User: The target is a bacterial sensory transduction regulator from Actinomycetes.

Target sequence: MSTTDTPPVTLDRVTEAVQAVGFIPFVSATGQVAAILPNRTVRIAVPEGHPVQGVADYPRFFDPSHADEIASALRRLNASTYLPKVTSAITDTGSIALHLQHTFNWVVGATDAQVNAEVSQFIMASISMMNQLDIMFPDQWTKEAANA

Starting antibody Fv, with heavy (HC) and light (LC) chains each numbered sequentially: VH: EVKLHQSGAELVNPGASVKISCKAPGYIAFFSLSEWVKQRPGHGLEWIGEINSGDGHTNYNEKFKDKATFTADTSSNTAYMQLSSLTSDDSAVYYCAKNFMAYWGQGTTVTVSS VL: DIELTQSPSSMYASLGERVTITCKASQDIINWLNWFQQKPGKSPKTLIYHSKNLEDGVPSRFSGSGSGQDYSLIISSLEFEDMGIYYCLQSYDPPSTFGGGTKLELK

Predicted structure:
Amino acid sequence: MSTTDTPPVTLDRVTEAVQAVGFIPFVSATGQVAAILPNRTVRIAVPEGHPVQGVADYPRFFDPSHADEIASALRRLNASTYLPKVTSAITDTGSIALHLQHTFNWVVGATDAQVNAEVSQFIMASISMMNQLDIMFPDQWTKEAANA
Amino acid sequence: EVKLHQSGAELVNPGASVKISCKAPGYIAFFSLSEWVKQRPGHGLEWIGEINSGDGHTNYNEKFKDKATFTADTSSNTAYMQLSSLTSDDSAVYYCAKNFMAYWGQGTTVTVSS
Amino acid sequence: DIELTQSPSSMYASLGERVTITCKASQDIINWLNWFQQKPGKSPKTLIYHSKNLEDGVPSRFSGSGSGQDYSLIISSLEFEDMGIYYCLQSYDPPSTFGGGTKLELK
Repeated sequence: MSTTDTPPVTLDRVTEAVQAVGFIPFVSATGQVAAILPNRTVRIAVPEGHPVQGVADYPRFFDPSHADEIASALRRLNASTYLPKVTSAITDTGSIALHLQHTFNWVVGATDAQVNAEVSQFIMASISMMNQLDIMFPDQWTKEAANA
Repeated sequence: EVKLHQSGAELVNPGASVKISCKAPGYIAFFSLSEWVKQRPGHGLEWIGEINSGDGHTNYNEKFKDKATFTADTSSNTAYMQLSSLTSDDSAVYYCAKNFMAYWGQGTTVTVSS
Repeated sequence: DIELTQSPSSMYASLGERVTITCKASQDIINWLNWFQQKPGKSPKTLIYHSKNLEDGVPSRFSGSGSGQDYSLIISSLEFEDMGIYYCLQSYDPPSTFGGGTKLELK
């Protein structure tokens, strides 16, 4: 249960935190705040009755011939990282997509300092993870390179 | 060519501690994972461990977990390794690296006097 | 720990010769094998990552091959600046481990 020392974390407080850490927030009707980055979007969902979730979709899609290398790399990256965690999925067109996710531990509420720090950490760690993925996975592994 | 910049050579007494720094310039600073490697003459290369500067996560090689301590300063894009209780076996060249050893520092020679 | 067995430990080769260095892992490492060059008194320089991918700025005479447990570094036509020590490295599972090295000397 949240207290006056650690008030509930609301969509408005998350939106203000995204803004405070230096990003332009975009708020959806479904309870998400997006931070728009160069070639990237990071989102924080504040669903009713559920823990707050940070998510990002990695913008490259990979050919399934590299599935084993990709899976092992994600396992290794997740073993070096508290947050975010990265997973893969097969799309309807048979490509491999990557997703970043983190669950915020705000069930008992949080101070503004905690929300700002943890939002900042999630956004920066997600950028760092996506930059790592850019380098680790050659463009030759992408679905675009396979179609060329 | 050297991509990471390490602190200079150290000549130290047995039992002392030393702290080696590793600064990542520009775009390399975006990679939060830093790794440390020991090289002794005739002993090859040994992985000491890693630190994720973004969240503080560490992994230590069991051989070094009572010897090495990693810290990082994200504001200066600098990772640190402290070596404690130095003995002659700790005399070596120590390298930092990033991105699963894609980028290397120039090395820091530590010499433990007798 | 994953062991890497590198062969040969040293070799002599002539300019223009094709050179092959091998690295055998104690288990499948799913192409998590890098190749480095180290010259005397210098830091290591990465040549190949993920078994086959050439790092930027590395001459095209270098190539990598292999999968599973068995990997090779190939220099198609040896040049004078290629002298030094070559190492393989796995980053598949901590602790990361290195091969014993291959000292390449001019004949």

Reply: All structures and binding effects here come from computed predictions, not laboratory tests.

User: Round 1 is HC F30Y/H57K with LC W32F. F30 touches target S128 and N131, H57 target S80 to Y82, and W32 target S72, A73, R76 and M136. Can these mutations be regarded as beneficial?

Reply: No, they are predicted to be very detrimental. The variant has no reliable pose, so contacts cannot explain the loss.

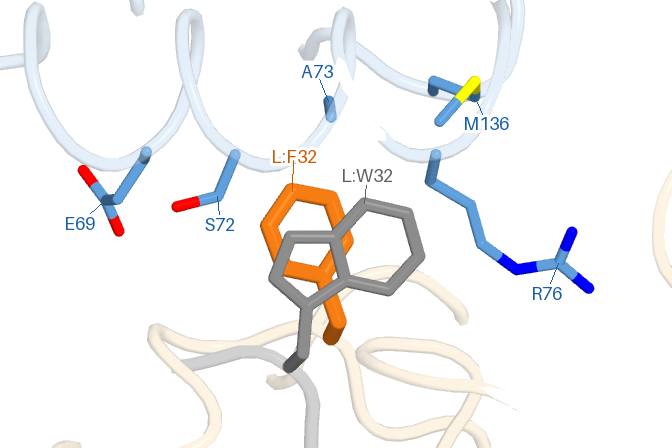
LC W32F near target S72, A73 and M136, with the old side chain gray, the new orange and the target blue. Here and below, any dashes link polar atoms that lie close in one sampled model; some don't hold up in repeat predictions, and the text doesn't count them.

User: HC N52, H57 and N59 line target A79 to Y82, both asparagines hydrogen-bonding to its backbone. Weaker or stronger with N52H/H57L/N59S?

Reply: Much weaker in the prediction, again without a trustworthy pose. Changing both backbone partners together may unseat this stretch.

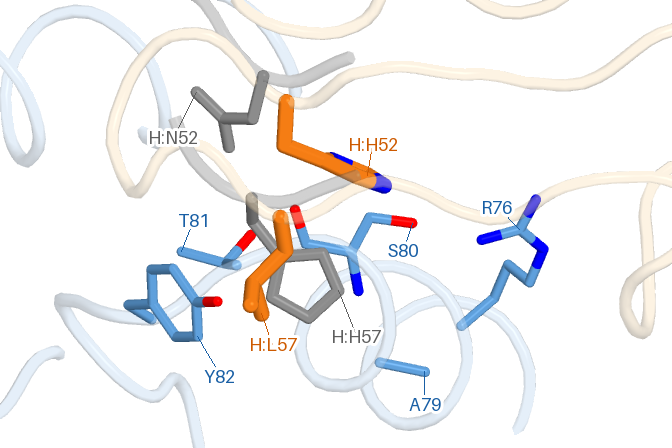
HC H57L/N52H overlaid on the earlier pose, beside target A79 to Y82.

User: HC G54 only grazes target Q121. What would you expect from G54L?

Reply: Expect stronger binding, probably. L54 packs against target M124 and A125, and its backbone hydrogen-bonds to Q121. It likely covers a nonpolar helix patch that glycine leaves bare. This becomes the template, the design that further mutations build on.

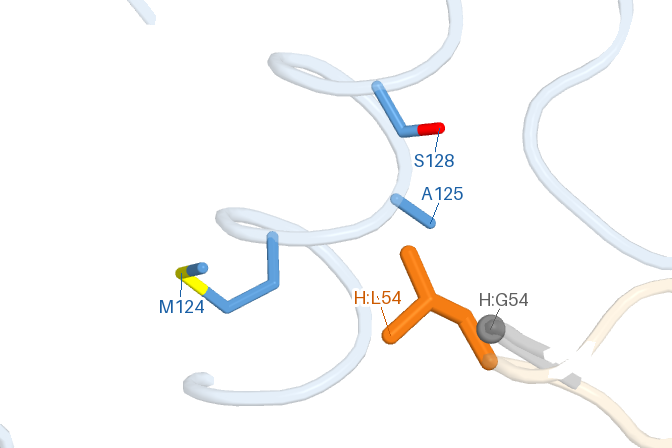
HC G54L with target M124, A125 and S128.

User: Evaluate LC I30Y/W32F/Y92A against the template. I30 touches target E69 and S72, W32 hydrogen-bonds to S72, and Y92 contacts S72 and R75.

Reply: It probably matches the template, which stays. Y30 adds target D68 and F32 keeps packing but loses the hydrogen bond. A92 makes little contact, and LC D93 loses its salt bridge to target R75. Extra packing may offset those losses.

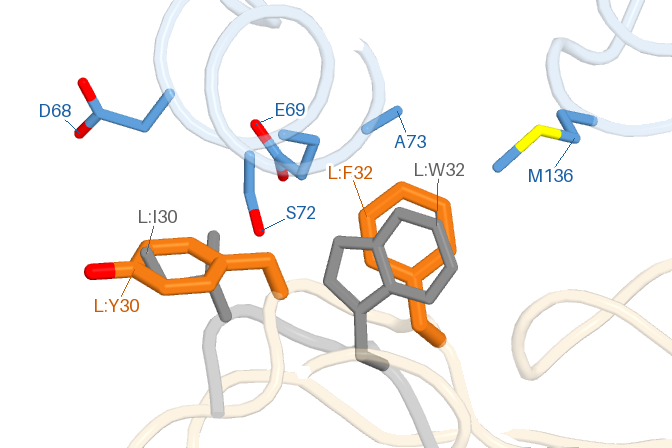
LC W32F/I30Y with target D68, E69, S72, A73 and M136.

User: LC Y92 rests on target S72, and its backbone bonds to R75. Is Y92D beneficial?

Reply: No, it is predicted to be detrimental, despite a new salt bridge to target R75 and a hydrogen bond to S72. Both this position and LC W32 stop packing on S72. Since alanine was tolerated alongside other mutations, charge may be the problem: LC D93 is adjacent, and this target helix carries acidic D68 and E69.

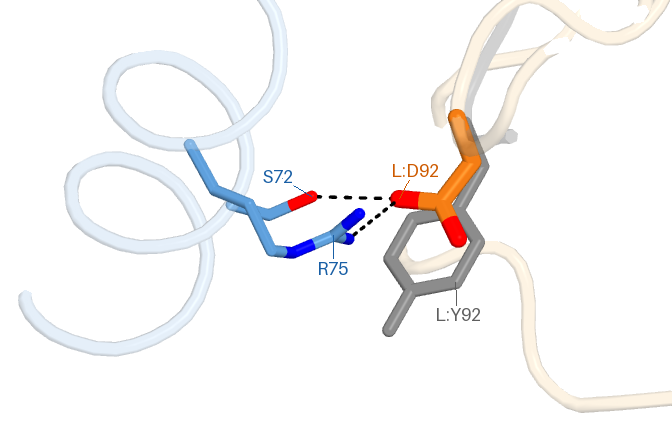
LC Y92D with target S72 and R75.

User: LC I30 sits against target E69 and S72. Weaker or stronger with I30Y alone?

Reply: Neither, by prediction. Y30 packs only on S72, so the larger ring seems to add nothing useful.

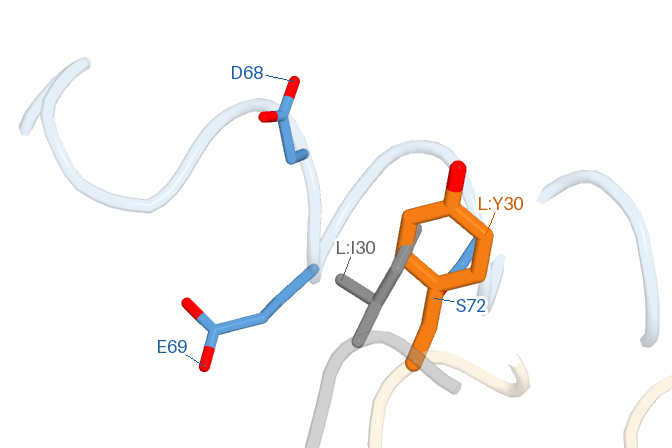
LC I30Y with target D68, E69 and S72.

User: HC S32 hydrogen-bonds to target S128, D55 to the backbone of Y82 and L83, and N59 to that of A79. What would you expect from S32Q/D55F/N59T?

Reply: Expect much weaker binding, likely. Q32 still bonds to S128, but F55 trades hydrogen bonds for packing and T59 loses steady contact. HC L54 also lets go of target Q121 and M124. The exposed target backbone probably needs polar partners, though no mutation is isolated.

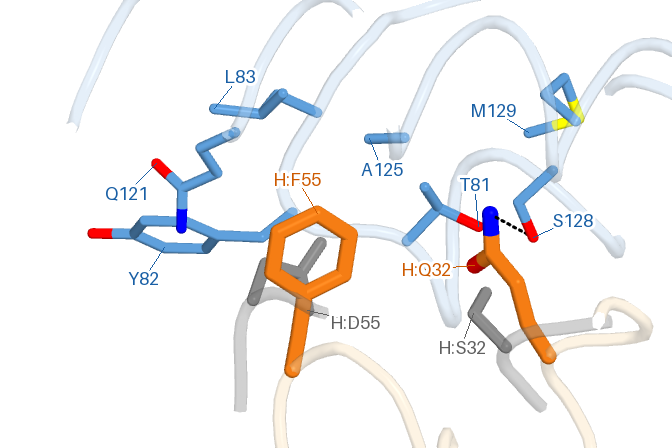
HC D55F/S32Q with target T81 to L83, Q121 and S128.

User: Evaluate HC S32G/L33Y with LC Y92G. S32 bonds to target S128, L33 rests on S80, and Y92 meets S72 and R75.

Reply: It probably underperforms the template by far. Y33 gains hydrogen bonds to target S80 and T81, but both glycines give up nearly all contact, and HC L54 and D55 lose some of theirs. The bulky tyrosine may displace its neighbours, or the glycines may loosen their loops.

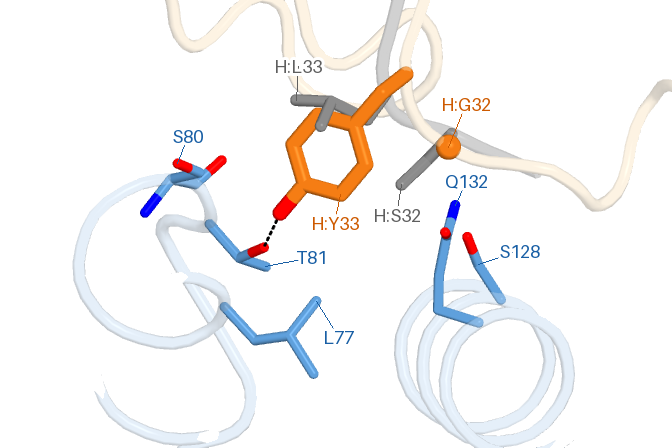
HC L33Y/S32G with target L77, S80, T81, S128 and Q132.

User: HC H57 packs along target S80 to Y82, while LC S91 and P94 contact R76. Can HC H57K with LC S91L/P94L be regarded as beneficial?

Reply: Yes, it is predicted to be beneficial, and becomes the template. K57 covers target A79 to Y82 and hydrogen-bonds to the A79 backbone, despite the like charge of target K85 nearby. L94 packs on R76, L91 loses its backbone bond there, and LC W32 reaches target F137 and W141. Lysine's flexible reach may help, but the credit cannot be divided, and H57K also appeared in round 1's poor combination.

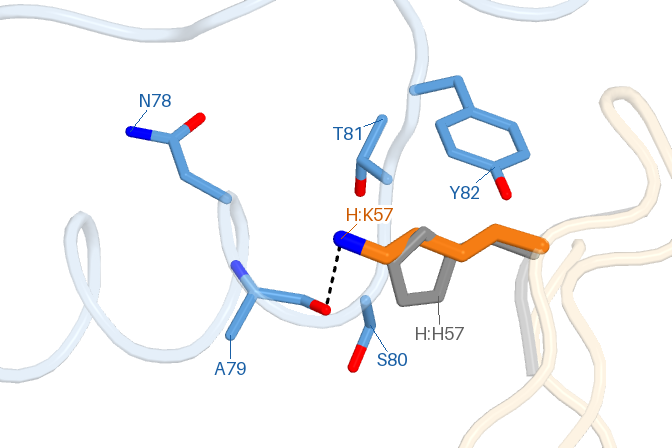
HC H57K with target N78 to Y82.

User: HC F30 bonds through its backbone to target S128, HC L33 brushes S80, and LC L94 packs on R76. Weaker or stronger with HC F30L/L33N and LC L94F?

Reply: Far weaker, as modelled. F94 adds target A79, but L30 loses the S128 bond, N33 hardly engages, and HC N52 releases the S80 backbone. Making position 33 polar might disturb loop packing, though the cause is uncertain.

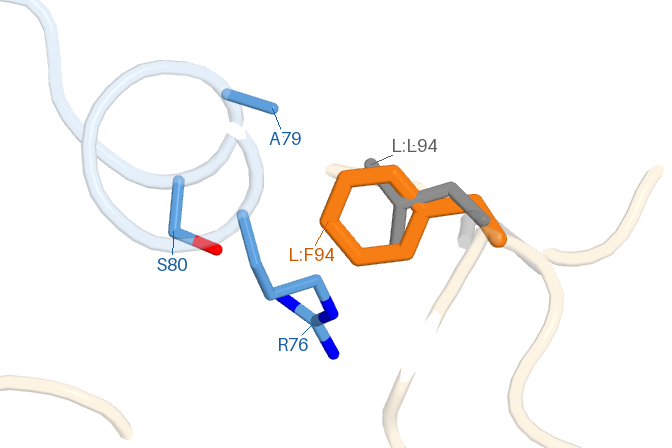
LC L94F with target R76, A79 and S80.

User: What would you expect from HC F30L/N99G with LC L94Y? N99 hydrogen-bonds to target Q132, while F30 and L94 meet S128 and R76 as before.

Reply: Expect roughly unchanged binding, so the template stays. L30 keeps the S128 bond, G99 bonds to Q132 through its backbone, and Y94 hydrogen-bonds to R76, while HC E50 and K57 lose contacts with target S80. Tolerating L30 and a ring at 94 casts suspicion on L33N in round 10, without proving it.

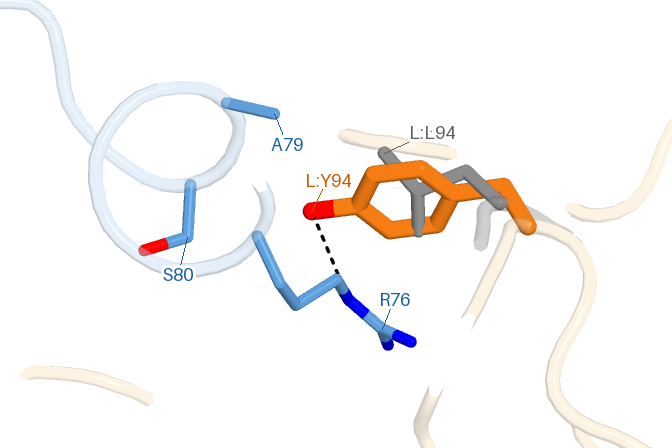
LC L94Y with target R76, A79 and S80.

User: Evaluate HC F30Y alone, where F30 has its backbone bond to target S128.

Reply: It probably matches the template. Y30 keeps that bond, which presumably depends little on the side chain.

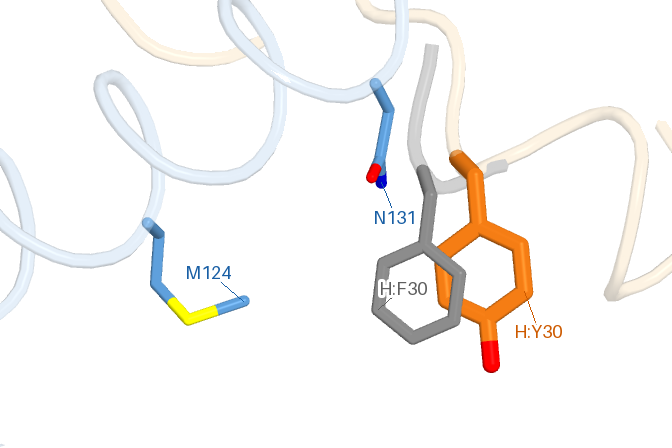
HC F30Y with target M124 and N131.

User: HC N52 bonds to the target's S80 backbone, HC F100 packs on R76, L77, Q132 and M136, and LC W32 spans S72, A73, M136, F137 and W141. Is HC N52Q/F100M with LC W32I beneficial?

Reply: No, it is predicted to be severely detrimental, with no dependable pose. Removing two aromatic rings may leave the nonpolar surface around target M136 poorly covered, and glutamine may be too long at 52.

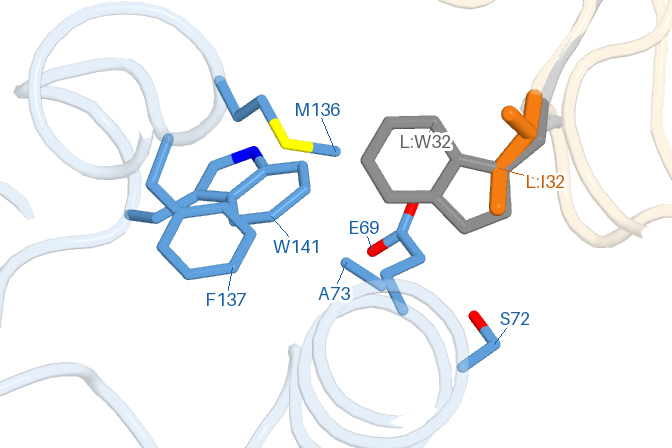
LC W32I overlaid on the earlier pose, near target S72, M136, F137 and W141.

User: HC A102 makes no lasting target contact. Weaker or stronger with A102L?

Reply: Neither is predicted. L102 makes none either, so it is probably too distant to matter.

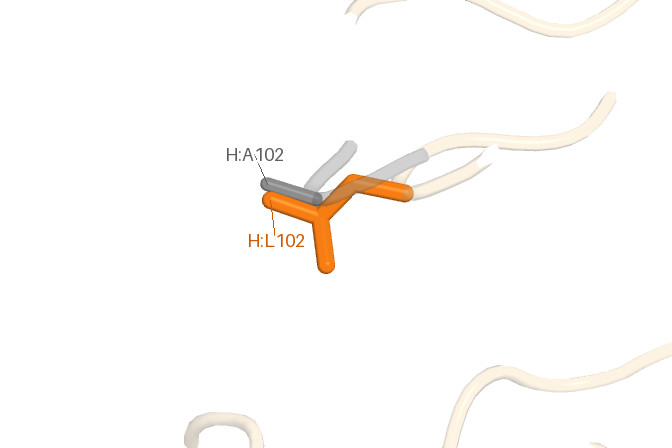
HC A102L, with no target residue close enough to draw.

User: HC F31 packs on target N131 and I135, HC L54 on M124 and A125, and LC Y92 on S72. What would you expect from HC F31T/L54P with LC Y92Q?

Reply: Expect roughly unchanged binding. T31 keeps only N131, P54 retains A125 and the Q121 bond, and Q92 makes little contact. HC N52 and LC W32 lose hydrogen bonds, but HC N99 picks up target I135 and HC K57 moves away from target K85, which may compensate.

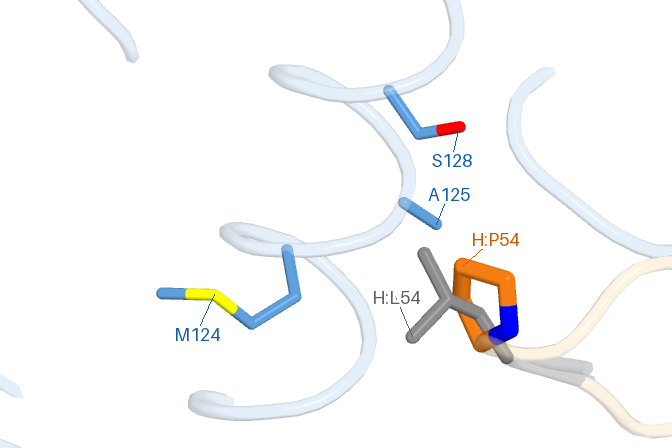
HC L54P with target M124, A125 and S128.

User: Which design is best overall, and what does this target want?

Reply: The round 9 template, carrying HC G54L/H57K and LC S91L/P94L, is predicted to bind far better than the start.

Its sequence: VH: EVKLHQSGAELVNPGASVKISCKAPGYIAFFSLSEWVKQRPGHGLEWIGEINSLDGKTNYNEKFKDKATFTADTSSNTAYMQLSSLTSDDSAVYYCAKNFMAYWGQGTTVTVSS VL: DIELTQSPSSMYASLGERVTITCKASQDIINWLNWFQQKPGKSPKTLIYHSKNLEDGVPSRFSGSGSGQDYSLIISSLEFEDMGIYYCLQLYDLPSTFGGGTKLELK

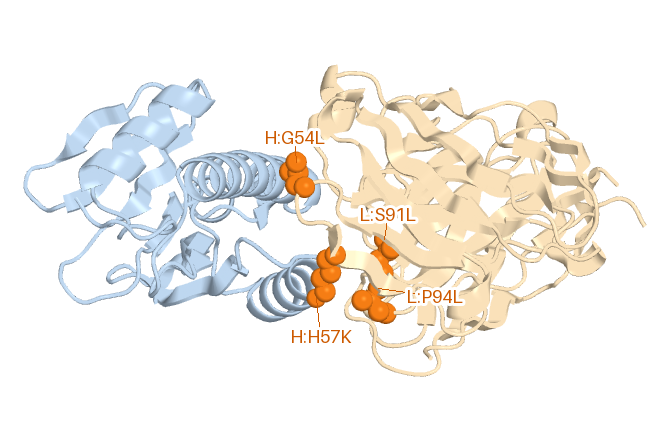
The final complex, target pale blue and binder pale orange, with changed side chains as orange spheres.

The predictions favor a nonpolar side chain at HC 54 against target M124 and A125, with leucine the only gain shown in isolation. They favor polar HC N52, D55 and N59 along the target's A79 to L83 backbone, with K57 alongside, and HC S32 bonding to target S128. Aromatic HC F100 and LC W32 cover target M136, while acidic HC E50 and LC D93 pair with target R76 and R75. LC L94 also packs on R76.

HC 30, HC 102 and LC 30 tolerate the single mutations tried, without gain. Avoid aspartate at LC 92, and be wary of replacing HC S32, L33 or the backbone-binding residues, although that evidence comes only from combinations. A new hydrogen bond or salt bridge does not guarantee better predicted binding.